Nanobody substitutions against Lethal(3)malignant brain tumor-like protein 3

A phenylalanine on a loop of Lethal(3)malignant brain tumor-like protein 3 marked the site where the starting nanobody sat, within reach of both CDR1 and CDR3. All structures and binding effects described here were computed, and none was measured in a laboratory.

Target sequence: MKLEVVDPRVPFLIRVASISEVKGHQVRVSFDGWPDELAVWMDDDSPDIHPVGWCLKTGHPLEPPLSEYHWV

Starting nanobody: QVKLEESGGGLVQAGGSLRLSCAASGSTGSIALMGWFRQAPGKEREFVADILTRDDKTYYADSVKGRFTIYRDNYKNTVYLQMNSLKPEDTAVYYCNAADGEPPISYWGQGTQVTVSS

This is the structural model for those sequences.
Amino acid sequence: MKLEVVDPRVPFLIRVASISEVKGHQVRVSFDGWPDELAVWMDDDSPDIHPVGWCLKTGHPLEPPLSEYHWV
Amino acid sequence: QVKLEESGGGLVQAGGSLRLSCAASGSTGSIALMGWFRQAPGKEREFVADILTRDDKTYYADSVKGRFTIYRDNYKNTVYLQMNSLKPEDTAVYYCNAADGEPPISYWGQGTQVTVSS
């Protein structure tokens, strides 16, 4: 499941992320293309978790996933 | 506005070393994170290492831990990547990346080629 999540190390950036685990009302958020050690457990109702399309709708910049970069 | 300039790439034999540099210029006072990514032909761009400017905490991809070291010069807004024990699979274009807080966007360099021959 893809999400748009505030980066906890640089909270002014929102990055593409996925949920890798669920435990109660906690979710493990993994940032696409970043090391797994940077994954974080968050409340499932955290205000820092946004659905896909949220940045486009609100005008907030979205950091593209690394998969959008291609060798030229 | 921030400009990133990479340097230090080149051709090196397996087991050798290189040091990459990335100098940030322009409105650099709000840079919160600097790092390195790499992209080999036909592959996705992948994370290598980064460093937070606030506390100099570093993070590494598993494939480079123990071989590469990221560090920076606080006075020049320059980040370095010391690459030791290089392998042919390290061959890629290496890109510098910086996360800026004002405006809240990131910047990319043009890349520097690293080629490791066997």
């Amino acid at each position: 499941m893809k999400l748009e999540v505030v980066d906890p190390r640089v909270p002014f950036l929102i990055r593409v992320a996925s949920i890798s685990e669920v435990k109660g009302h906690q979710v493990r958020v993994s940032f696409d293309g970043w090391p797994d050690e940077l994954a974080v457990w968050m409340d499932d109702d955290s205000p820092d978790i946004h659905p896909v399309g949220w940045c486009l709708k609100t005008g907030h910049p979205l950091e593209p996933p690394l998969s959008e970069y291609h060798w030229v | 506005q921030v400009k990133l300039e990479e340097s230090g790439g080149g051709l090196v034999q397996a087991g050798g070393s290189l040091r990459l540099s990335c100098a940030a210029s322009g409105s650099t006072g709000s840079i919160a994170l600097m790092g390195w990514f790499r992209q080999a032909p036909g592959k996705e761009r992948e994370f290598v290492a980064d460093i937070l400017t606030r506390d100099d905490k570093t993070y590494y991809a598993d494939s480079v831990k123990g071989r590469f070291t990221i560090y920076r010069d606080n006075y020049k807004n320059t980040v370095y990547l010391q690459m030791n024990s290089l392998k042919p699979e390290d061959t890629a274009v290496y890109y510098c990346n910086a996360a800026d807080g004002e405006p809240p966007i990131s910047y990319w360099g043009q890349g520097t080629q690293v080629t490791v021959s066997s």

Numbering runs sequentially along each chain and follows no antibody scheme. That phenylalanine was target F12, close in sequence to R9, V10 and L13. The nanobody's CDR2 faced target R9 and L38, CDR3 reached P61 and E63, and the framework covered W34, L66, Y69 and W71. Every substitution was made in the binder, and each mutant was built on and compared with the baseline, the best design up to that point.

The first mutant changed D to L at position 100 and E to Q at position 102, both in CDR3. D100 had grazed target F12, and E102 had no stable contact. According to the prediction, it bound better than the starting design, and it became the baseline. The new side chains made no firmer contacts, but binder A99 now packed on F12. Shedding negative charge near an aromatic ring may have helped the loop settle.

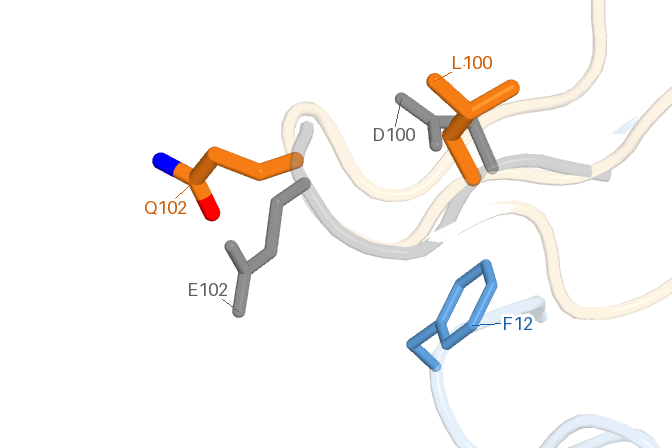
D to L at position 100 and E to Q at position 102 near target F12, with old side chains gray, new ones orange and target residues blue. Only one of the repeated predictions is pictured each time, with dashes for its possible hydrogen bonds; some don't hold up in repeat predictions, and the text doesn't count them.

Next came L to P at position 52 in CDR2 and P to K at position 104. L52 had rested on target R9, and P104 on F12 and P61. Per the model, the pair probably lowered affinity sharply, and it was dropped. No reliable pose emerged. Proline may have distorted CDR2, or lysine may have suited the nonpolar rings poorly.

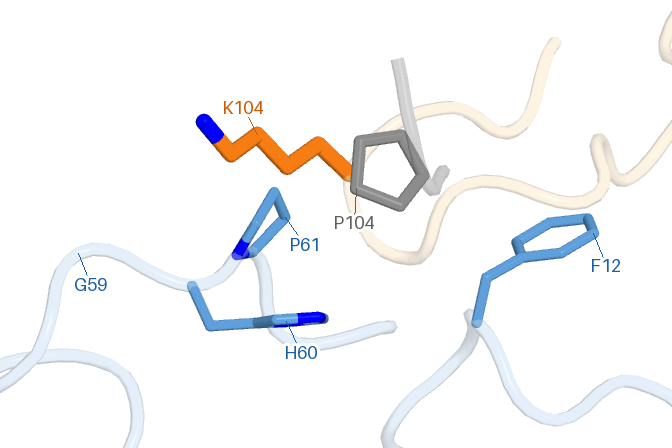
P to K at position 104, laid onto the baseline pose, with target F12, H60 and P61.

Another mutant combined L to Q at position 100, I to G at position 105 and S to E at position 106. L100 had brushed target F12, I105 had packed on P61, and S106 had hydrogen-bonded to E63. It was predicted to underperform the baseline, which stayed. E106 formed a salt bridge with target R15 but lost the hydrogen bonds and put like charge beside E63, while G105 gave up P61. Those costs plausibly outweighed the new bridge.

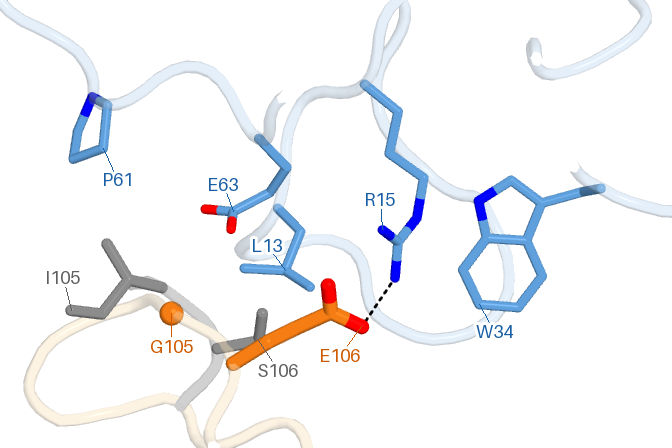
S to E at position 106 and I to G at position 105, with target L13, R15, P61 and E63.

A to E at position 32 in CDR1 was paired with L to I at position 52. A32 had lain against target F12, and L52 against R9. Interaction was predicted to be strongly disfavoured, and neither was kept. The mutant could not be placed with confidence, so a poor fit of glutamate beside F12 remained only a guess.

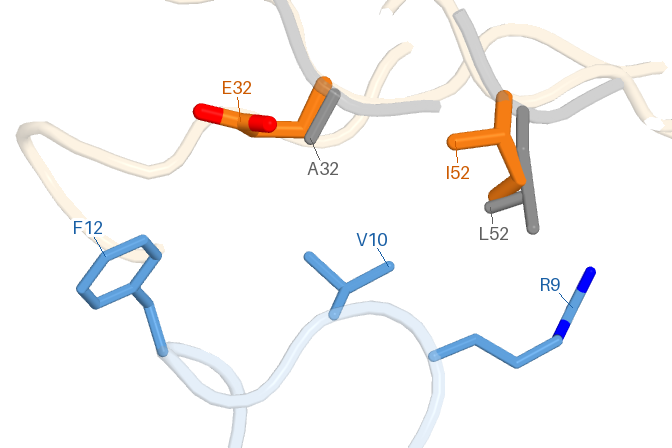
A to E at position 32 and L to I at position 52, with target R9, V10 and F12.

G to S at position 101 came with I to R at position 105. G101 had just reached target F12, and I105 had packed on P61. The prediction had this mutant binding better, making it the new baseline. S101 packed on F12, and binder L33 gained R9, although other CDR3 packing was lost. R105 only skimmed target L13 and E63, but its positive charge may have suited that acidic neighbour.

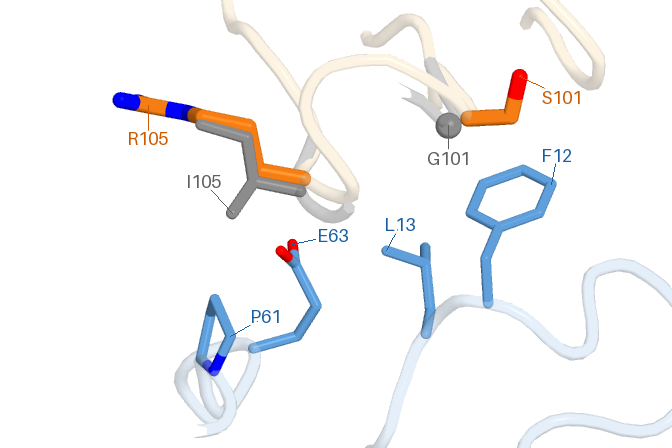
I to R at position 105 and G to S at position 101, with target F12, L13, P61 and E63.

The following mutant carried L to F at position 100, P to E at position 103 and P to G at position 104. L100 had lightly touched target F12 and L13, P103 had no lasting contact, and P104 had packed on F12. By the model, the set probably boosted affinity, and all three were carried forward. None of the new residues packed firmly, but binder A99 settled onto F12 and L13. Removing the prolines perhaps let CDR3 adjust to this hydrophobic patch.

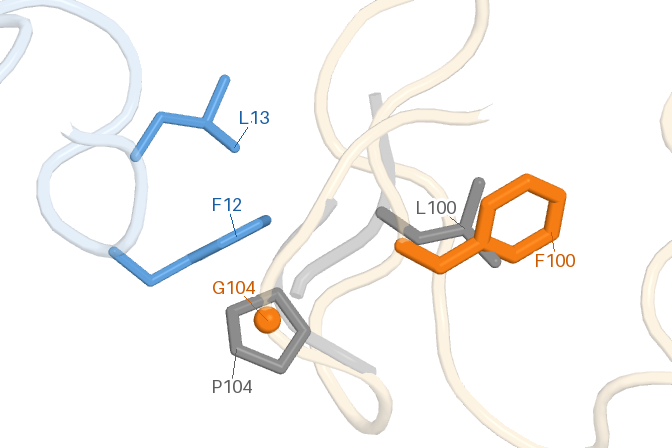
P to G at position 104 and L to F at position 100, with target F12 and L13.

A to Y at position 32 was tried with S to F at position 101. A32 had contacted target V10 and F12, and S101 had contacted F12. The mutant fell short of the baseline in the prediction and was set aside. Both new rings packed on F12, but position 32 lost V10, suggesting that added bulk fitted this spot less well.

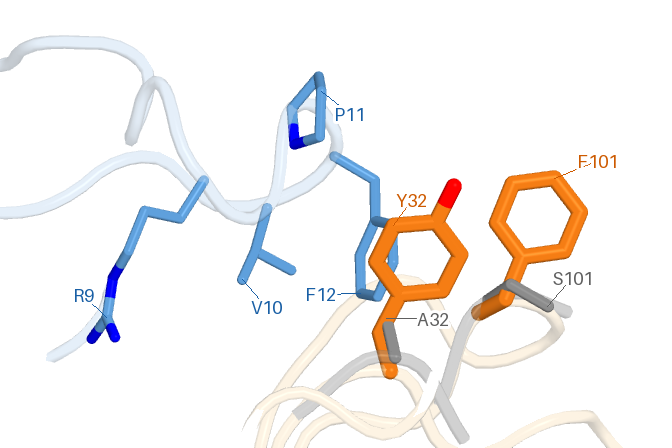
A to Y at position 32 and S to F at position 101, with target V10 and F12.

In CDR1, A to V at position 32 accompanied L to A at position 33. A32 had packed on target V10 and F12, and L33 on V10. The computed interaction was much less favourable, so the baseline stood. V32 retained only V10, A33 hardly reached it, and binder A99 came off F12. Thinner hydrophobic coverage was the likely cause.

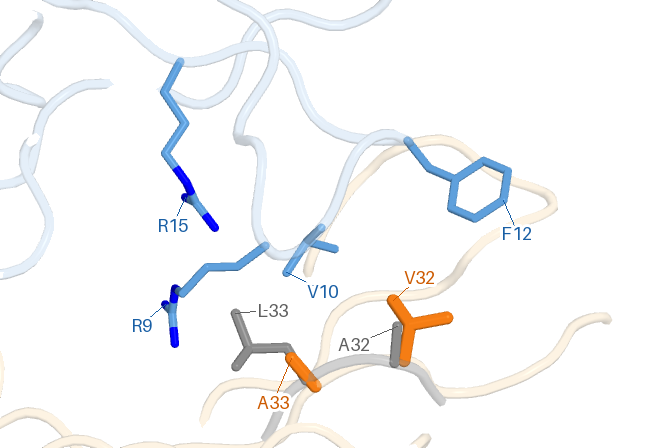
A to V at position 32 and L to A at position 33, with target V10 and F12.

The next set was D to T at position 50 in CDR2, L to Y at position 52 and S to T at position 106. D50 had formed a salt bridge with target R9, L52 had packed on R9, and S106 had hydrogen-bonded to E63. Predicted binding was far worse, and the set was discarded. Y52 still met R9 and T106 still bonded to E63, but T50 merely packed on target W34. Leaving the arginine without its counter-charge probably hurt.

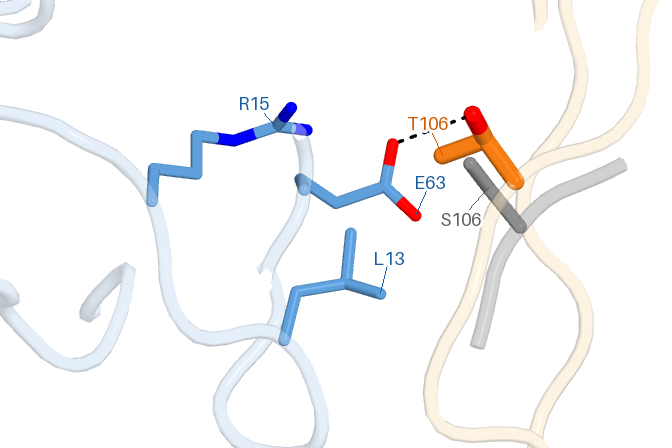
S to T at position 106, with target L13, R15 and E63.

L to R at position 52, F to W at position 100 and S to T at position 106 followed. The old residues had, respectively, packed on target R9, grazed F12 and hydrogen-bonded to E63. Per the model, affinity probably dropped steeply, and the baseline was retained. W100 and T106 preserved the earlier contacts, whereas R52 scarcely touched R9. Repulsion between the arginines was a plausible contributor.

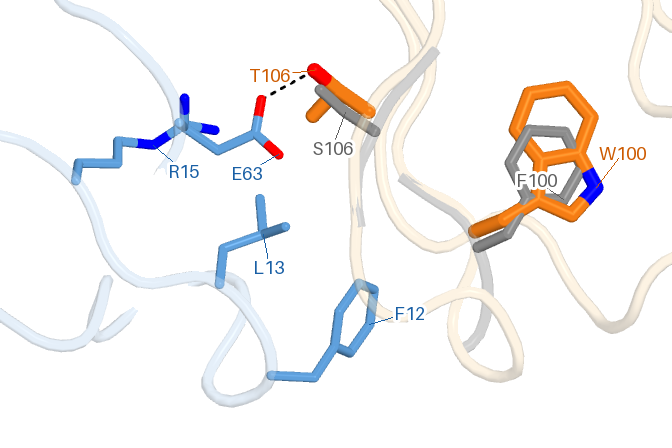
S to T at position 106 and F to W at position 100, with target F12, L13 and E63.

A to Y at position 32 was then combined with F to W at position 100. A32 had sat against target V10 and F12, while F100 had only brushed F12. This mutant was predicted to underperform and was not adopted. Y32 again missed V10, and W100 gained nothing, consistent with larger rings offering little here.

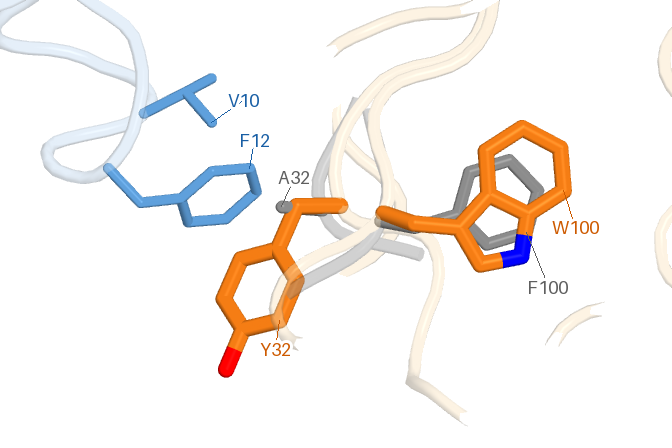
A to Y at position 32 and F to W at position 100, with target V10 and F12.

D to T at position 50 was paired with S to T at position 101. D50 had been salt-bridged to target R9, and S101 had packed on F12. Interaction was predicted to be heavily disfavoured, leaving the baseline in place. T50 traded the bridge for packing on target W34, and binder A32, A99 and T101 all lost hold of F12. Either loss could have mattered.

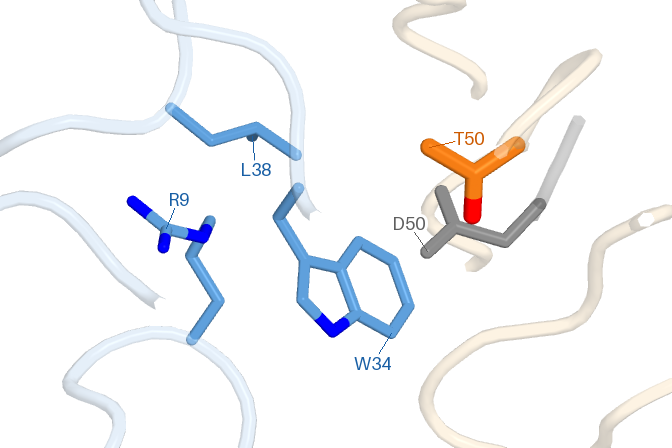
D to T at position 50, with target R9, W34 and L38.

G to P at position 104 came with R to H at position 105. Both old residues had lightly touched target F12, L13 and P61, and R105 had also grazed E63. According to the prediction, binding was about the same, and the baseline was kept. P104 packed on P61, while H105 stayed peripheral. Gains and losses elsewhere around target R9, V10 and F12 may have cancelled out.

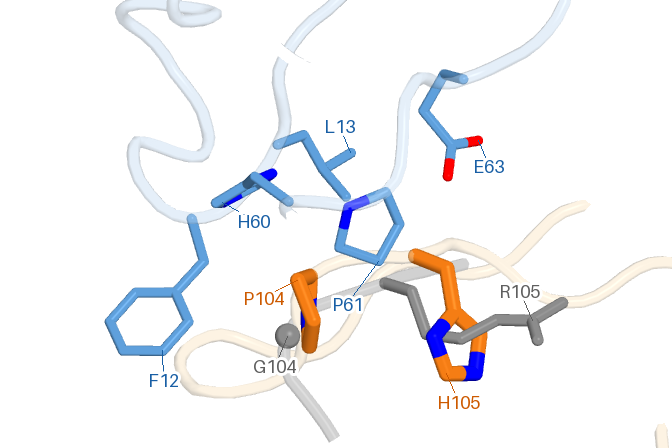
G to P at position 104 and R to H at position 105, with target F12, L13, P61 and E63.

Another mutant joined D to N at position 50 with F to Y at position 100. D50 had paired with target R9, and F100 had skimmed F12. The model indicated that affinity probably fell a long way, and neither was retained. Y100 behaved like its predecessor, but N50 packed on target W34 without the salt bridge. Asparagine is close to aspartate in shape, which pointed to the missing charge.

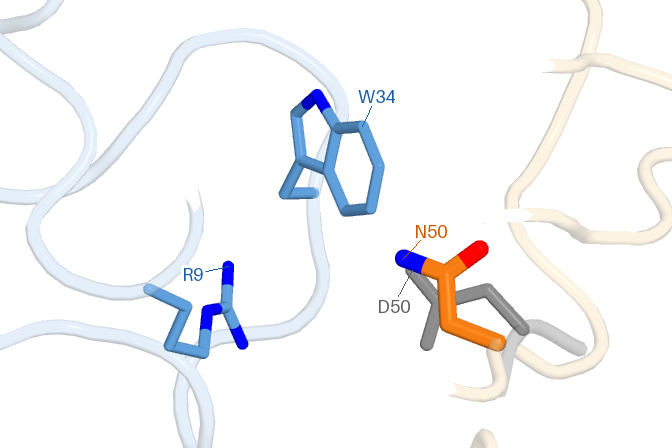
D to N at position 50, with target R9 and W34.

D to N at position 50 was also tested with S to T at position 101, replacing the residues that bridged to target R9 and packed on F12. The mutant was predicted to trail far behind the baseline and was dropped. T101 held on to F12 this time, so the absent salt bridge became the stronger suspect.

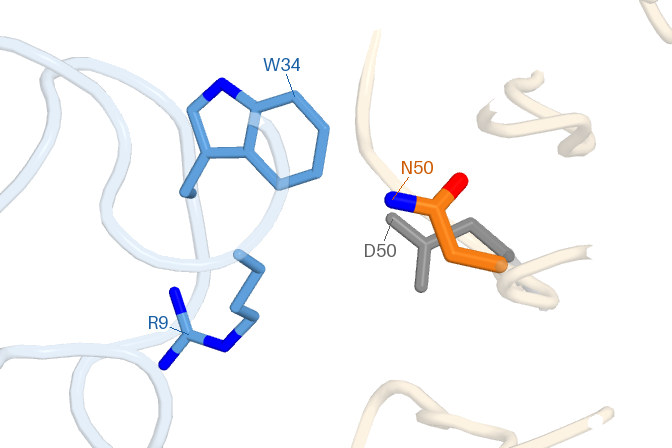
D to N at position 50, beside target R9 and W34.

D to E at position 50 was combined with G to L at position 104. D50 had bridged to target R9, and G104 had grazed F12, L13 and P61. Interaction was predicted to be favoured, and this mutant became the baseline. E50 kept the bridge and added a hydrogen bond to target W34, presumably through its longer reach. L104 packed on F12 and P61, and binder R105 also settled on P61. Either substitution could have supplied the gain.

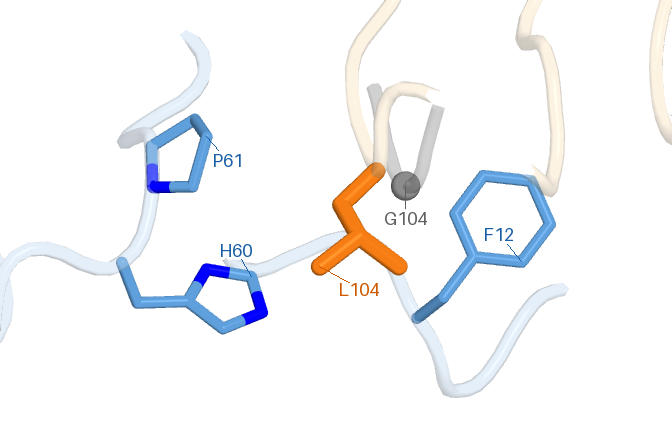
G to L at position 104, with target F12, H60 and P61.

Y to R at position 59 in CDR2 went with E to K at position 103. Y59 had packed on target R9, E37 and L38, and E103 had barely met P61. The prediction showed much weaker binding, so the baseline held. No dependable pose was found. Replacing the ring with a positive charge near R9 may have been responsible.

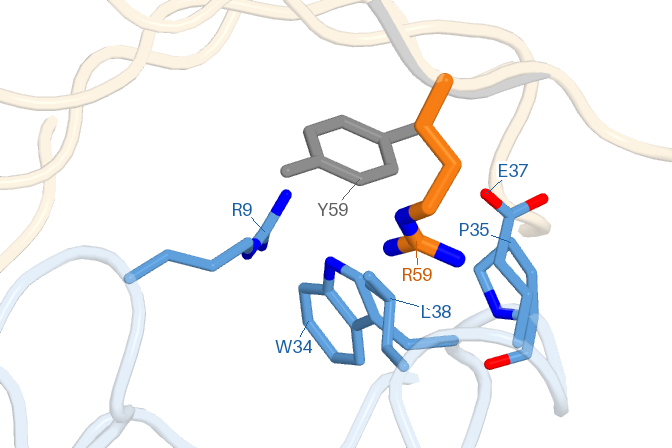
Y to R at position 59, laid onto the baseline pose, with target R9, E37 and L38.

E to D at position 50 and F to L at position 100 restored earlier residues. E50 had engaged target R9 and W34, and F100 had brushed F12. Per the model, this probably lowered affinity, and the baseline stayed. D50 kept the salt bridge but lost the W34 hydrogen bond, while L100 still brushed F12. That suggested the longer acid fitted better, though it was not tested alone.

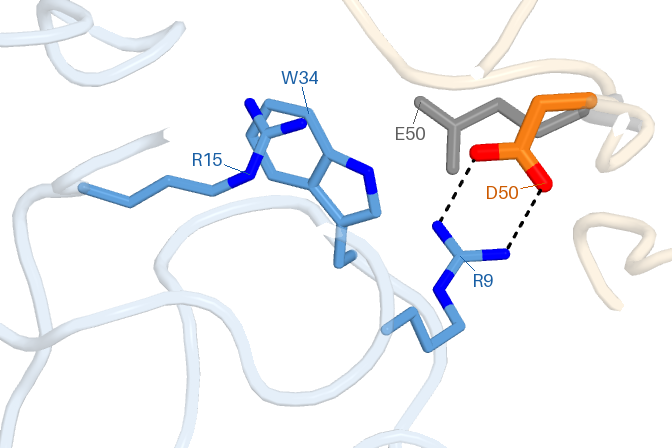
E to D at position 50, with target R9, R15 and W34.

E to V at position 50 was paired with S to E at position 101. E50 had bonded to target R9 and W34, and S101 had packed on F12. The mutant was predicted to underperform by a wide margin and was discarded. V50 only packed on W34, E101 barely reached F12, and binder L33 and Y59 both left R9. As with the other neutral residues at position 50, an unpaired R9 was the likely problem.

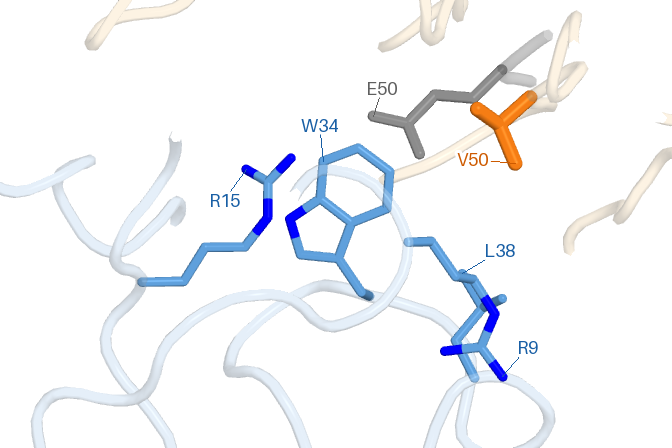
E to V at position 50, with target R9, W34 and L38.

The best design overall was therefore the mutant that introduced E50 and L104, which also carried F100, S101, Q102, E103 and R105. It was predicted to bind far better than the starting nanobody, with a confidently modelled interface.

Final sequence: QVKLEESGGGLVQAGGSLRLSCAASGSTGSIALMGWFRQAPGKEREFVAEILTRDDKTYYADSVKGRFTIYRDNYKNTVYLQMNSLKPEDTAVYYCNAAFSQELRSYWGQGTQVTVSS

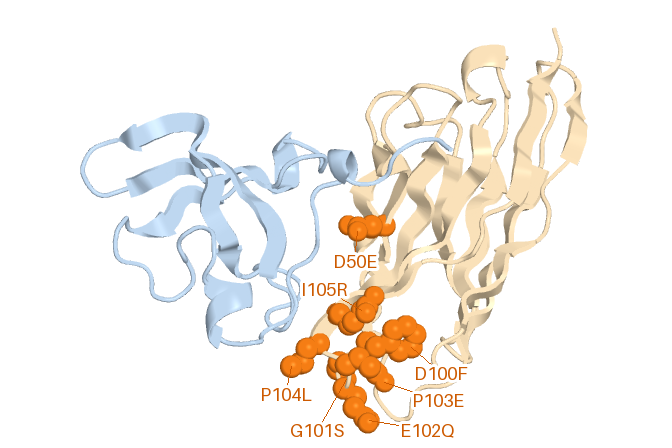
The final complex, with the target pale blue, the binder pale orange and side chains that differ from the start as orange spheres.

Taken together, the predictions favoured an acid at binder position 50 to pair with target R9, preferably glutamate, which also reached W34. Binder L33, L52 and Y59 packed around that arginine. The target's hydrophobic patch of V10, F12, L13 and P61 was best served by small residues at positions 32, 99 and 101 and by leucines at 33 and 104, while serine at 106 hydrogen-bonded to target E63. The framework, never varied, supplied further contacts: binder F37, F47 and W108 covered target W34, L66 and Y69, Q39 bonded to the Y69 backbone, and K65 bridged to E37.

The predictions disfavoured mutants with a neutral residue at position 50, arginine at 52 or 59 near target R9, anything larger than alanine at 32, or an acid at 106 beside target E63. Because substitutions always came in groups, these preferences remained inferences from patterns across mutants.